Q: The target is the antitoxin VbhA domain-containing protein from Mycobacteriales: MPGFVVEFNRRTRERRVREFDDPGDAMRMRLQLESERVDGDIEIAALTSKSLETLQRTHSRYFTGKELTAI

The starting binder is a nanobody, numbered sequentially along its chain: EVQLLESGGGEVQPGGSLRLSCAASGFTFSGYLMSWYRQAPGKQREWVSVISKKGSTGYAESVKGRFTISRDNAKNTLYLQMSSLRAEDTAVYYCAKEGYTTERPSPDYWGQGTLVTVKP

Predicted starting complex, target first:
């Protein structure tokens, strides 16, 4: 089952979602991002879901704004 | 040169405990996520646990509640306390220094490993 890491800005509702085949990769990414976070409005979640479509239904509040695609 | 040297492996009975250590040198230990991985004979290396710079931890489901990762930044040492050991925990255990990319983290350095054998 895939892992997802969601970075969500509570102020702007913008988000970035990364998908990982291995949930362990998602956990390590979450901890990396939390270690570097300086903006208190950024929420970081590591989630397991069958698909992005399912995640959008079960965690809809992360998906009310724009996906940030820049890297 | 980055070096990671694991120790503390050995033979143990089911239900037993071991503590693994990883002595790190050649980099600023406190500045990096550190992980344990393991590889059983004939299987792919699998992630076991991670600890962040700030001490936040994560575990593979198969070891959650039985294994505890920790670090001592003053001693440049990573630890894995293993308890309630089972036959399926038999593997070579590797210390890993995590690197970082914008797509996914991956280890950039590995130790040589320490063997843990849980006897039937």
């Amino acid at each position: 089952m895939p892992g997802f890491v969601v970075e969500f800005n509570r102020r702007t509702r913008e988000r970035r979602v990364r998908e990982f085949d291995d949930p362990g990769d998602a956990m390590r990414m979450r901890l990396q991002l939390e270690s570097e976070r300086v903006d208190g409005d950024i929420e970081i979640a590591a989630l397991t879901s069958k698909s992005l479509e399912t995640l959008q239904r079960t965690h809809s509040r992360y998906f009310t704004g724009k996906e940030l695609t820049a890297i | 040169e980055v070096q990671l040297l694991e120790s503390g492996g050995g033979e143990v009975q089911p239900g037993g405990s071991l503590r693994l250590s990883c002595a790190a040198s050649g980099f600023t230990f406190s500045g990096y996520l550190m992980s344990w991985y393991r590889q059983a004979p004939g299987k792919q290396r699998e992630w076991v646990s991670v600890i962040s710079k700030k001490g936040s931890t994560g575990y593979a489901e198969s070891v959650k509640g039985r294994f505890t990762i920790s670090r001592d930044n003053a001693k440049n040492t990573l630890y894995l306390q293993m308890s309630s050991l089972r036959a399926e925990d038999t593997a070579v255990y590797y210390c890993a220094k995590e690197g970082y990319t914008t797509e996914r983290p991956s280890p950039d350095y590995w130790g040589q490993g320490t063997l843990v054998t849980v006897k039937p």

A: All structures and binding outcomes here are computed predictions, and none comes from an assay.

Q: I need a binder at least as good as the starting one. Does the R104W, P105Y mutant clear that bar?

A: No, it is predicted to fall short, so the starting design remains the incumbent. In the binder's CDR3, R104 forms a salt bridge with target D25, and P105 rests against target R28 and M29. The mutant cannot be placed reliably. Losing the charge pair or crowding the helix with aromatic rings could each be responsible.

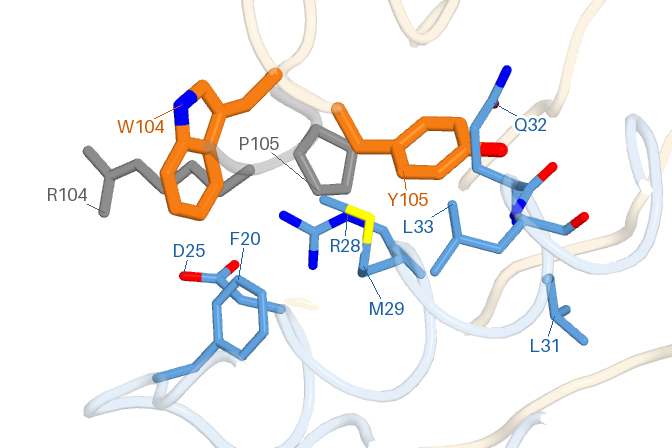
R104W and P105Y are overlaid on the earlier pose, with old side chains gray, new ones orange, and target residues, including D25, R28 and M29, blue. In every panel, a dashed line is a polar contact in that particular model; the discussion ignores those that don't recur across predictions.

Q: Is Y100W with P105W a gain-of-affinity pair?

A: No, it sharply reduces predicted affinity. In CDR3, Y100 only grazes target Q32, while P105 lies against target R28 and M29. No dependable arrangement emerges for the mutant. Tryptophan may be too large for the proline's place, though the two replacements are not separated.

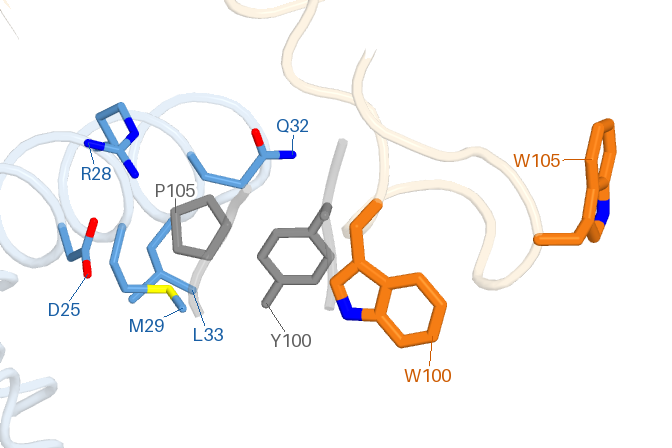
P105W and Y100W are overlaid on the earlier pose beside target R28, M29 and Q32.

Q: In which direction does L33W with E103W shift affinity?

A: Downward; predicted affinity drops steeply. Binder L33, in CDR1, nestles against target L31 and Q32, whereas E103, in CDR3, only brushes target R18, F20 and M29. The mutant's placement is uncertain, but a bulky indole plausibly disrupts the leucine's close fit.

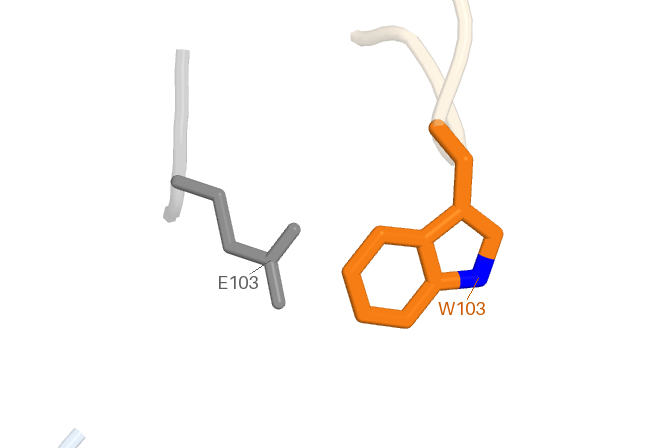
E103W is overlaid on the earlier pose, with no target residue near enough to draw.

Q: Good or bad for binding: L33F with T57M?

A: Very bad, by prediction. Binder L33 again gives way to a ring where it meets target L31 and Q32, and T57, in CDR2, has only marginal contact with target L31. The new contacts are unresolved. Position 33 may lack room for an aromatic, although the methionine could contribute.

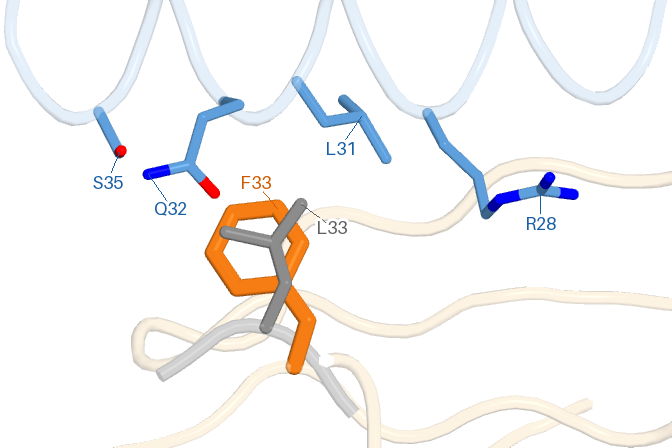
L33F is shown with target R28, L31, Q32 and S35.

Q: Does E98Y with E103W impair binding?

A: Yes, predicted binding is severely impaired. E98, in the binder's CDR3, forms a salt bridge with target R28, while binder E103 is peripheral. The mutant has no trustworthy placement. Tyrosine cannot balance arginine's positive charge, which makes the lost bridge a reasonable suspect.

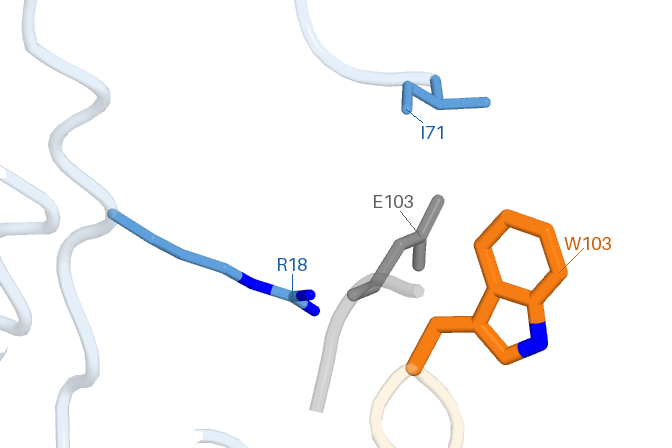
E103W is shown with target R18 and I71.

Q: Would the V50K, E98R mutant bind better or worse than the incumbent?

A: Far worse, in the prediction. V50, in CDR2, makes nonpolar contact with target R28 and L31, and binder E98 pairs with that same arginine. Both replacements put positive charge where the target is already positive. Repulsion is a likely explanation, though there is no reliable complex to confirm it.

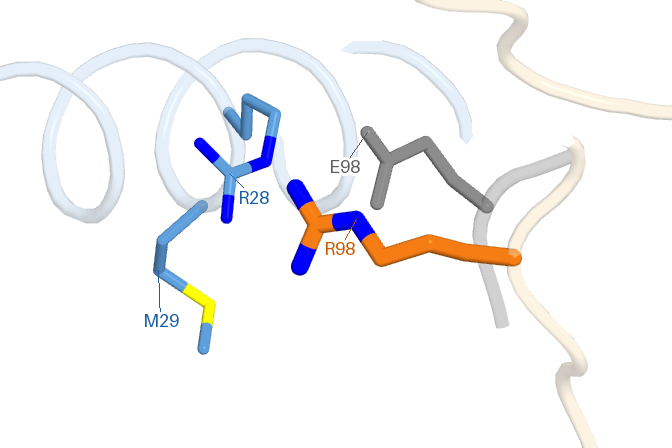
E98R is overlaid on the earlier pose beside target R28 and M29.

Q: Is the S52N, S56E mutant at least as good as the incumbent?

A: Yes, it is predicted to surpass it and becomes the new incumbent. In CDR2, S52 simply leans on target L31. N52 keeps that contact and adds hydrogen bonds to the target's L31 backbone and S35, while binder K54 gains one to the backbone of target E34. Binder S56 hardly reaches target L31, and E56 sits near the like charge of target E34. The added hydrogen bonds may outweigh that repulsion.

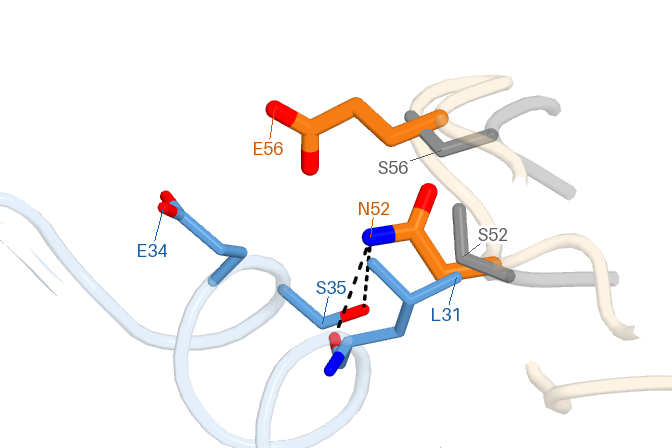
S52N and S56E are shown with target L31, E34 and S35.

Q: Does E56Y with S106D bring a gain in affinity?

A: No, predicted affinity falls. Binder Y56 lies against target E34, removing the awkward pairing of acids, and CDR3 position 106 has no steady contact before or after. However, binder R104 loses its salt bridge to target D25, and the binder's P105 backbone loses a hydrogen bond to target R28. A disturbed CDR3 may cost more than the tyrosine offers.

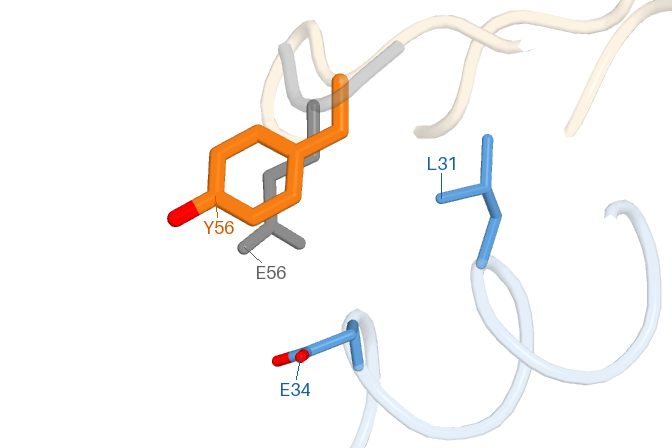
E56Y is shown with target L31 and E34.

Q: Which way does G58L move affinity?

A: Downward, by a large predicted margin. G58, in CDR2, skims target M27 and L31. Leucine settles against M27, and binder N52 and K53 gain contacts with target S35. But in the binder's framework, Y37 loses its hydrogen bond to target R28, and W47 parts from target G24 and M27. The added side chain seems to wedge the framework away from the helix.

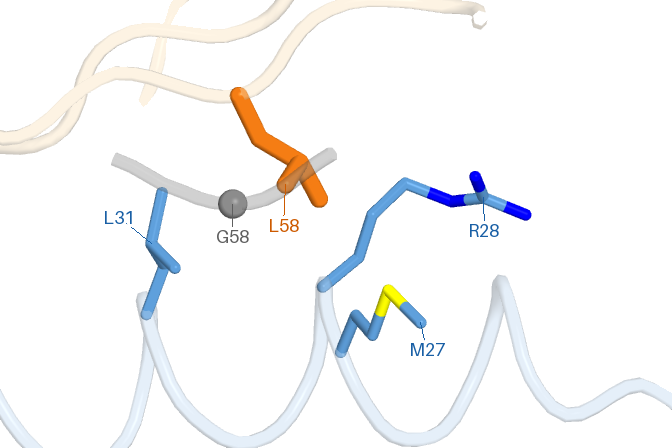
G58L is shown with target M27, R28 and L31.

Q: Is P105V good or bad for binding?

A: Good, by prediction, and it is carried forward. Valine keeps the proline's contacts with target R28 and M29 and also reaches Q32, though the backbone hydrogen bond to R28 goes. Binder L33 now touches target R28, binder N52 trades its hydrogen bond with target S35 for packing, and binder R104 loses its bridge to target D25. A small branched side chain apparently fits the helix well enough to cover those losses.

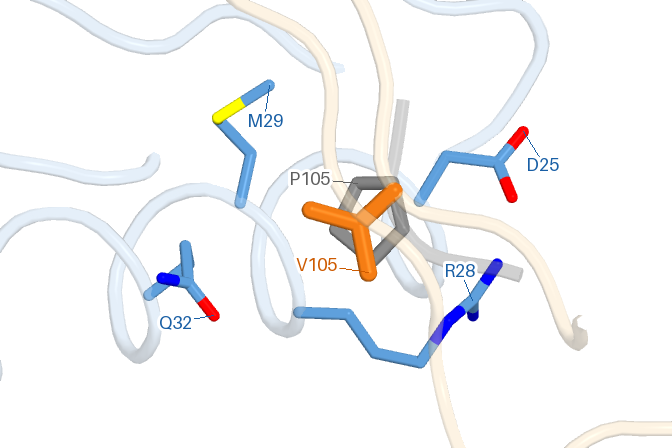
P105V is shown with target D25, R28, M29 and Q32.

Q: Is binding impaired by K54D with Y100Q?

A: Yes, modelled binding suffers greatly. In the incumbent, K54 hydrogen-bonds to the target backbone at E34 and R37 and touches S35, while Y100 spreads over target M29, Q32 and E36. Binder D54 and Q100 keep only faint contacts. Binder T102 gains contact with target L33, but binder L33 leaves target R28, and V105 swaps target Q32 for D25. Aspartate's inability to donate hydrogen bonds and the missing ring could both matter.

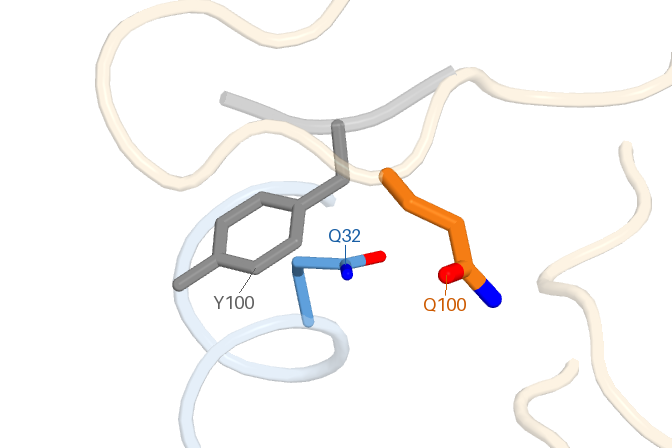
Y100Q is shown near target Q32, with the old binder overlaid on the new pose.

Q: Would the Y100H, R104H mutant bind better or worse than the incumbent?

A: Worse, as modelled. Binder H100 only brushes target E36, giving up tyrosine's broad contact with M29, Q32 and E36. Position 104 is marginal near target M29 either way. Polar gains, including a salt bridge from binder K53 to target E36, apparently fail to offset the packing lost at binder positions 33, 52, 100 and 105.

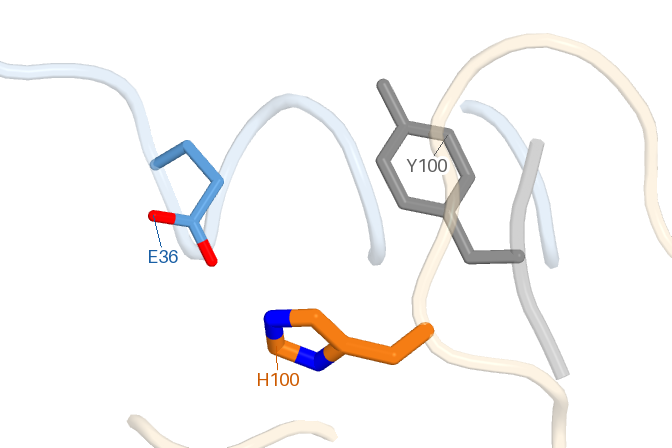
Y100H is shown near target E36, with the old binder overlaid on the new pose.

Q: I need to match the incumbent or beat it. Does E56T with Y100W manage that?

A: Yes, it is predicted to roughly match it, and the incumbent stays. Binder T56 removes the like charge near target E34 and touches target L31. Binder W100 holds on to target Q32 and E36 but not M29. Binder K53 gains a salt bridge to target E36, while K54 loses both hydrogen bonds to the target backbone and binder L33 loses target Q32. The gains and losses may simply cancel.

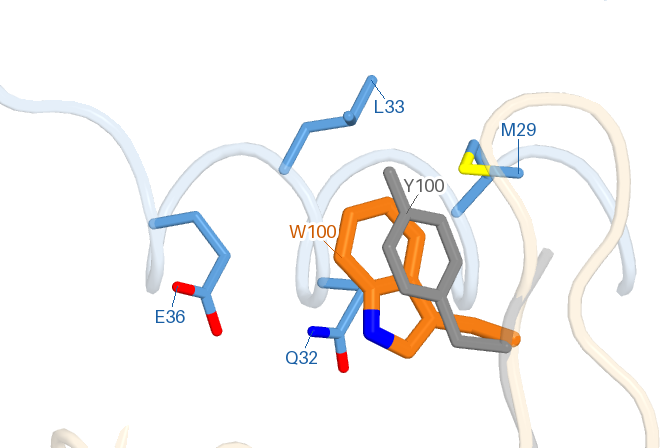
Y100W is shown with target M29, Q32, L33 and E36.

Q: Is L33V with E98D a gain-of-affinity combination?

A: No, it greatly reduces predicted affinity. Binder L33 spans target R28, L31 and Q32, and binder E98 bridges to R28. Each replacement keeps the chemistry but shortens the side chain, and the mutant finds no convincing placement. Reach probably matters at one or both positions.

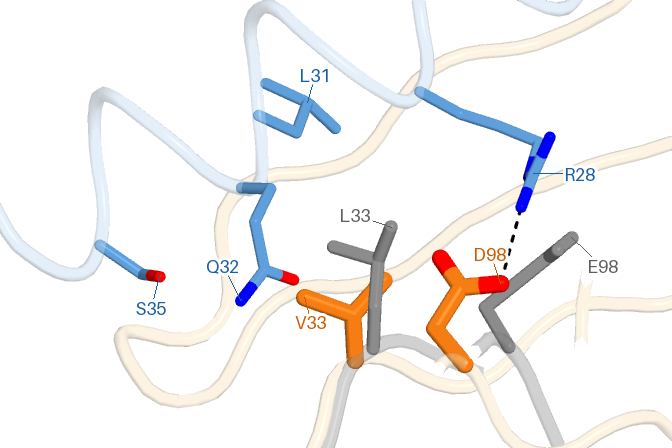
L33V and E98D are shown with target R28, L31, Q32 and S35.

Q: In which direction does E56R with V105P shift affinity?

A: Downward; the expected drop is large. Binder R56 turns the like-charge pairing with target E34 into a salt bridge but approaches the positive target R30. Binder P105 touches target D25, R28 and M29 and misses Q32. Binder R104 regains its bridge to target D25, and binder L33 loses target R28. Undoing the favorable valine probably explains part of the drop, and the new repulsion may add to it.

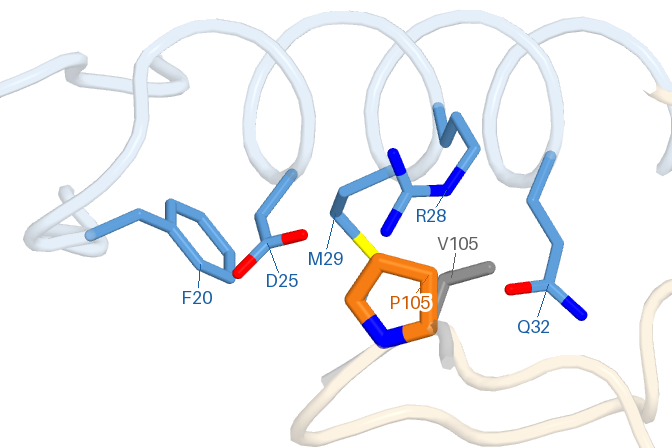
V105P is shown with target D25, R28, M29 and Q32.

Q: Good or bad for binding: L33I with V105Y?

A: The prediction is very bad. Binder L33 and V105 both lie against target R28 and Q32, with the leucine also meeting L31 and the valine M29. The mutant's contacts cannot be trusted. The result fits the idea that position 105 lacks room for an aromatic ring, but isoleucine's different branching could also hurt.

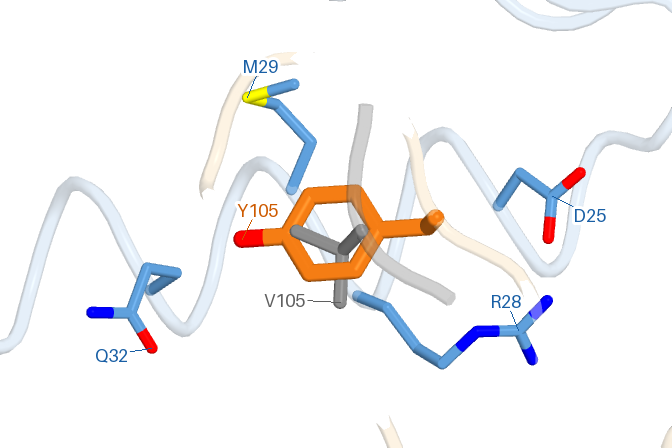
V105Y is shown with target D25, R28, M29 and Q32.

Q: Does T101R with R104K impair binding?

A: No, it improves predicted binding, and this mutant becomes the incumbent. Binder T101 grazes target M29, whereas R101 has no steady contact. Binder R104 grazes target F20 and M29, and K104 only M29. These contacts do not explain the gain, which may be indirect: binder E103 acquires a salt bridge with target R18, on a strand. Meanwhile, binder T102 loses its backbone hydrogen bond to R18, and binder L33 its contact with target R28.

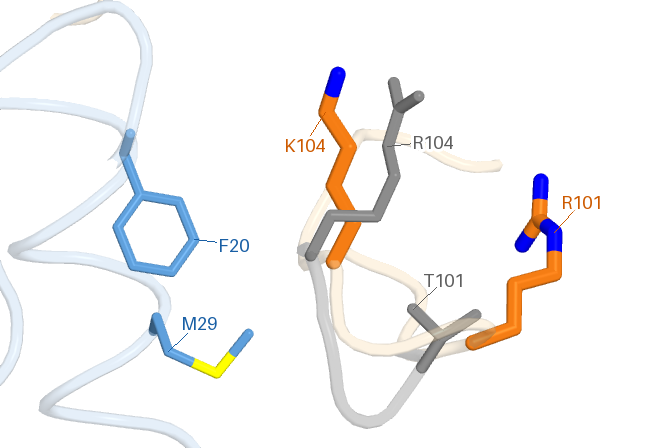
R104K and T101R are shown with target F20 and M29.

Q: Would the L33I, S35T mutant bind better or worse than the incumbent?

A: It is predicted to bind far worse. In CDR1, binder L33 fits against target L31 and Q32, and binder S35 lightly touches target R28. Both replacements introduce branching next to the backbone, which might distort this surface, but the mutant's placement is too uncertain to tell.

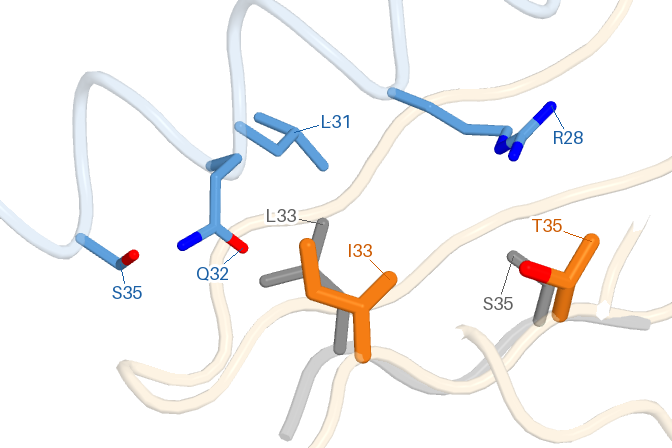
Binder replacements L33I and S35T are shown with target R28, L31, Q32 and S35.

Q: With the incumbent as the bar, does K54R with E98S clear it?

A: No, it is predicted to fall far short. Binder K54 hydrogen-bonds to the target backbone at E34 and R37, and binder E98 lies along target R28 in a salt bridge. No reliable complex emerges. Serine has neither glutamate's charge nor its reach, a likely cost, though arginine may also fit poorly at position 54.

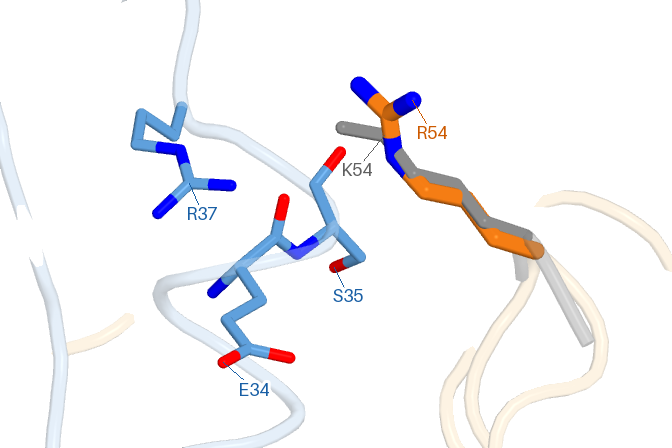
K54R is shown with target E34, S35 and R37.

Q: Which design is best overall?

A: The one carrying S52N, S56E, T101R, R104K and P105V. It is predicted to bind far better than the start, with a confidently modelled interface.

Its sequence is: EVQLLESGGGEVQPGGSLRLSCAASGFTFSGYLMSWYRQAPGKQREWVSVINKKGETGYAESVKGRFTISRDNAKNTLYLQMSSLRAEDTAVYYCAKEGYRTEKVSPDYWGQGTLVTVKP

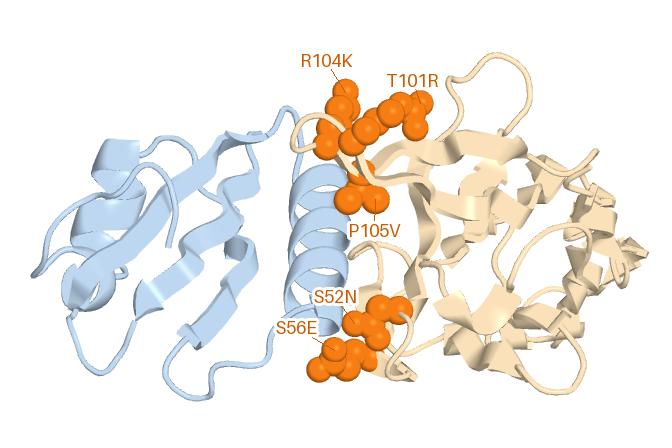
The whole final complex is shown with the target pale blue, the binder pale orange and side chains that differ from the start as orange spheres.

Q: What does this target want from a binder?

A: The predictions favor a close fit along the target helix from G24 to E36. Target R28 is central, met by a full-length acid at binder E98, a hydrogen bond from Y37, and packing from W47, V50 and V105. Modest aliphatic side chains suit the neighboring surface, with leucine at binder position 33 and valine at 105, while glycine at 58 appears to let the framework stay close.

Toward the helix's end, they favor hydrogen-bond donors such as binder N52 and K54 facing the target backbone, and a large aromatic at position 100. Binder E103 supplies an acid for target R16 and R18 on the strand.

They disfavor leucine at binder position 58, aromatics at 33 or 105, altered branching at 33, smaller polar residues at 100, a shortened or missing acid at 98, and positive charge beside target R28. Only G58L and P105V are assessed alone, so the other preferences are inferences from paired replacements and modelled contacts.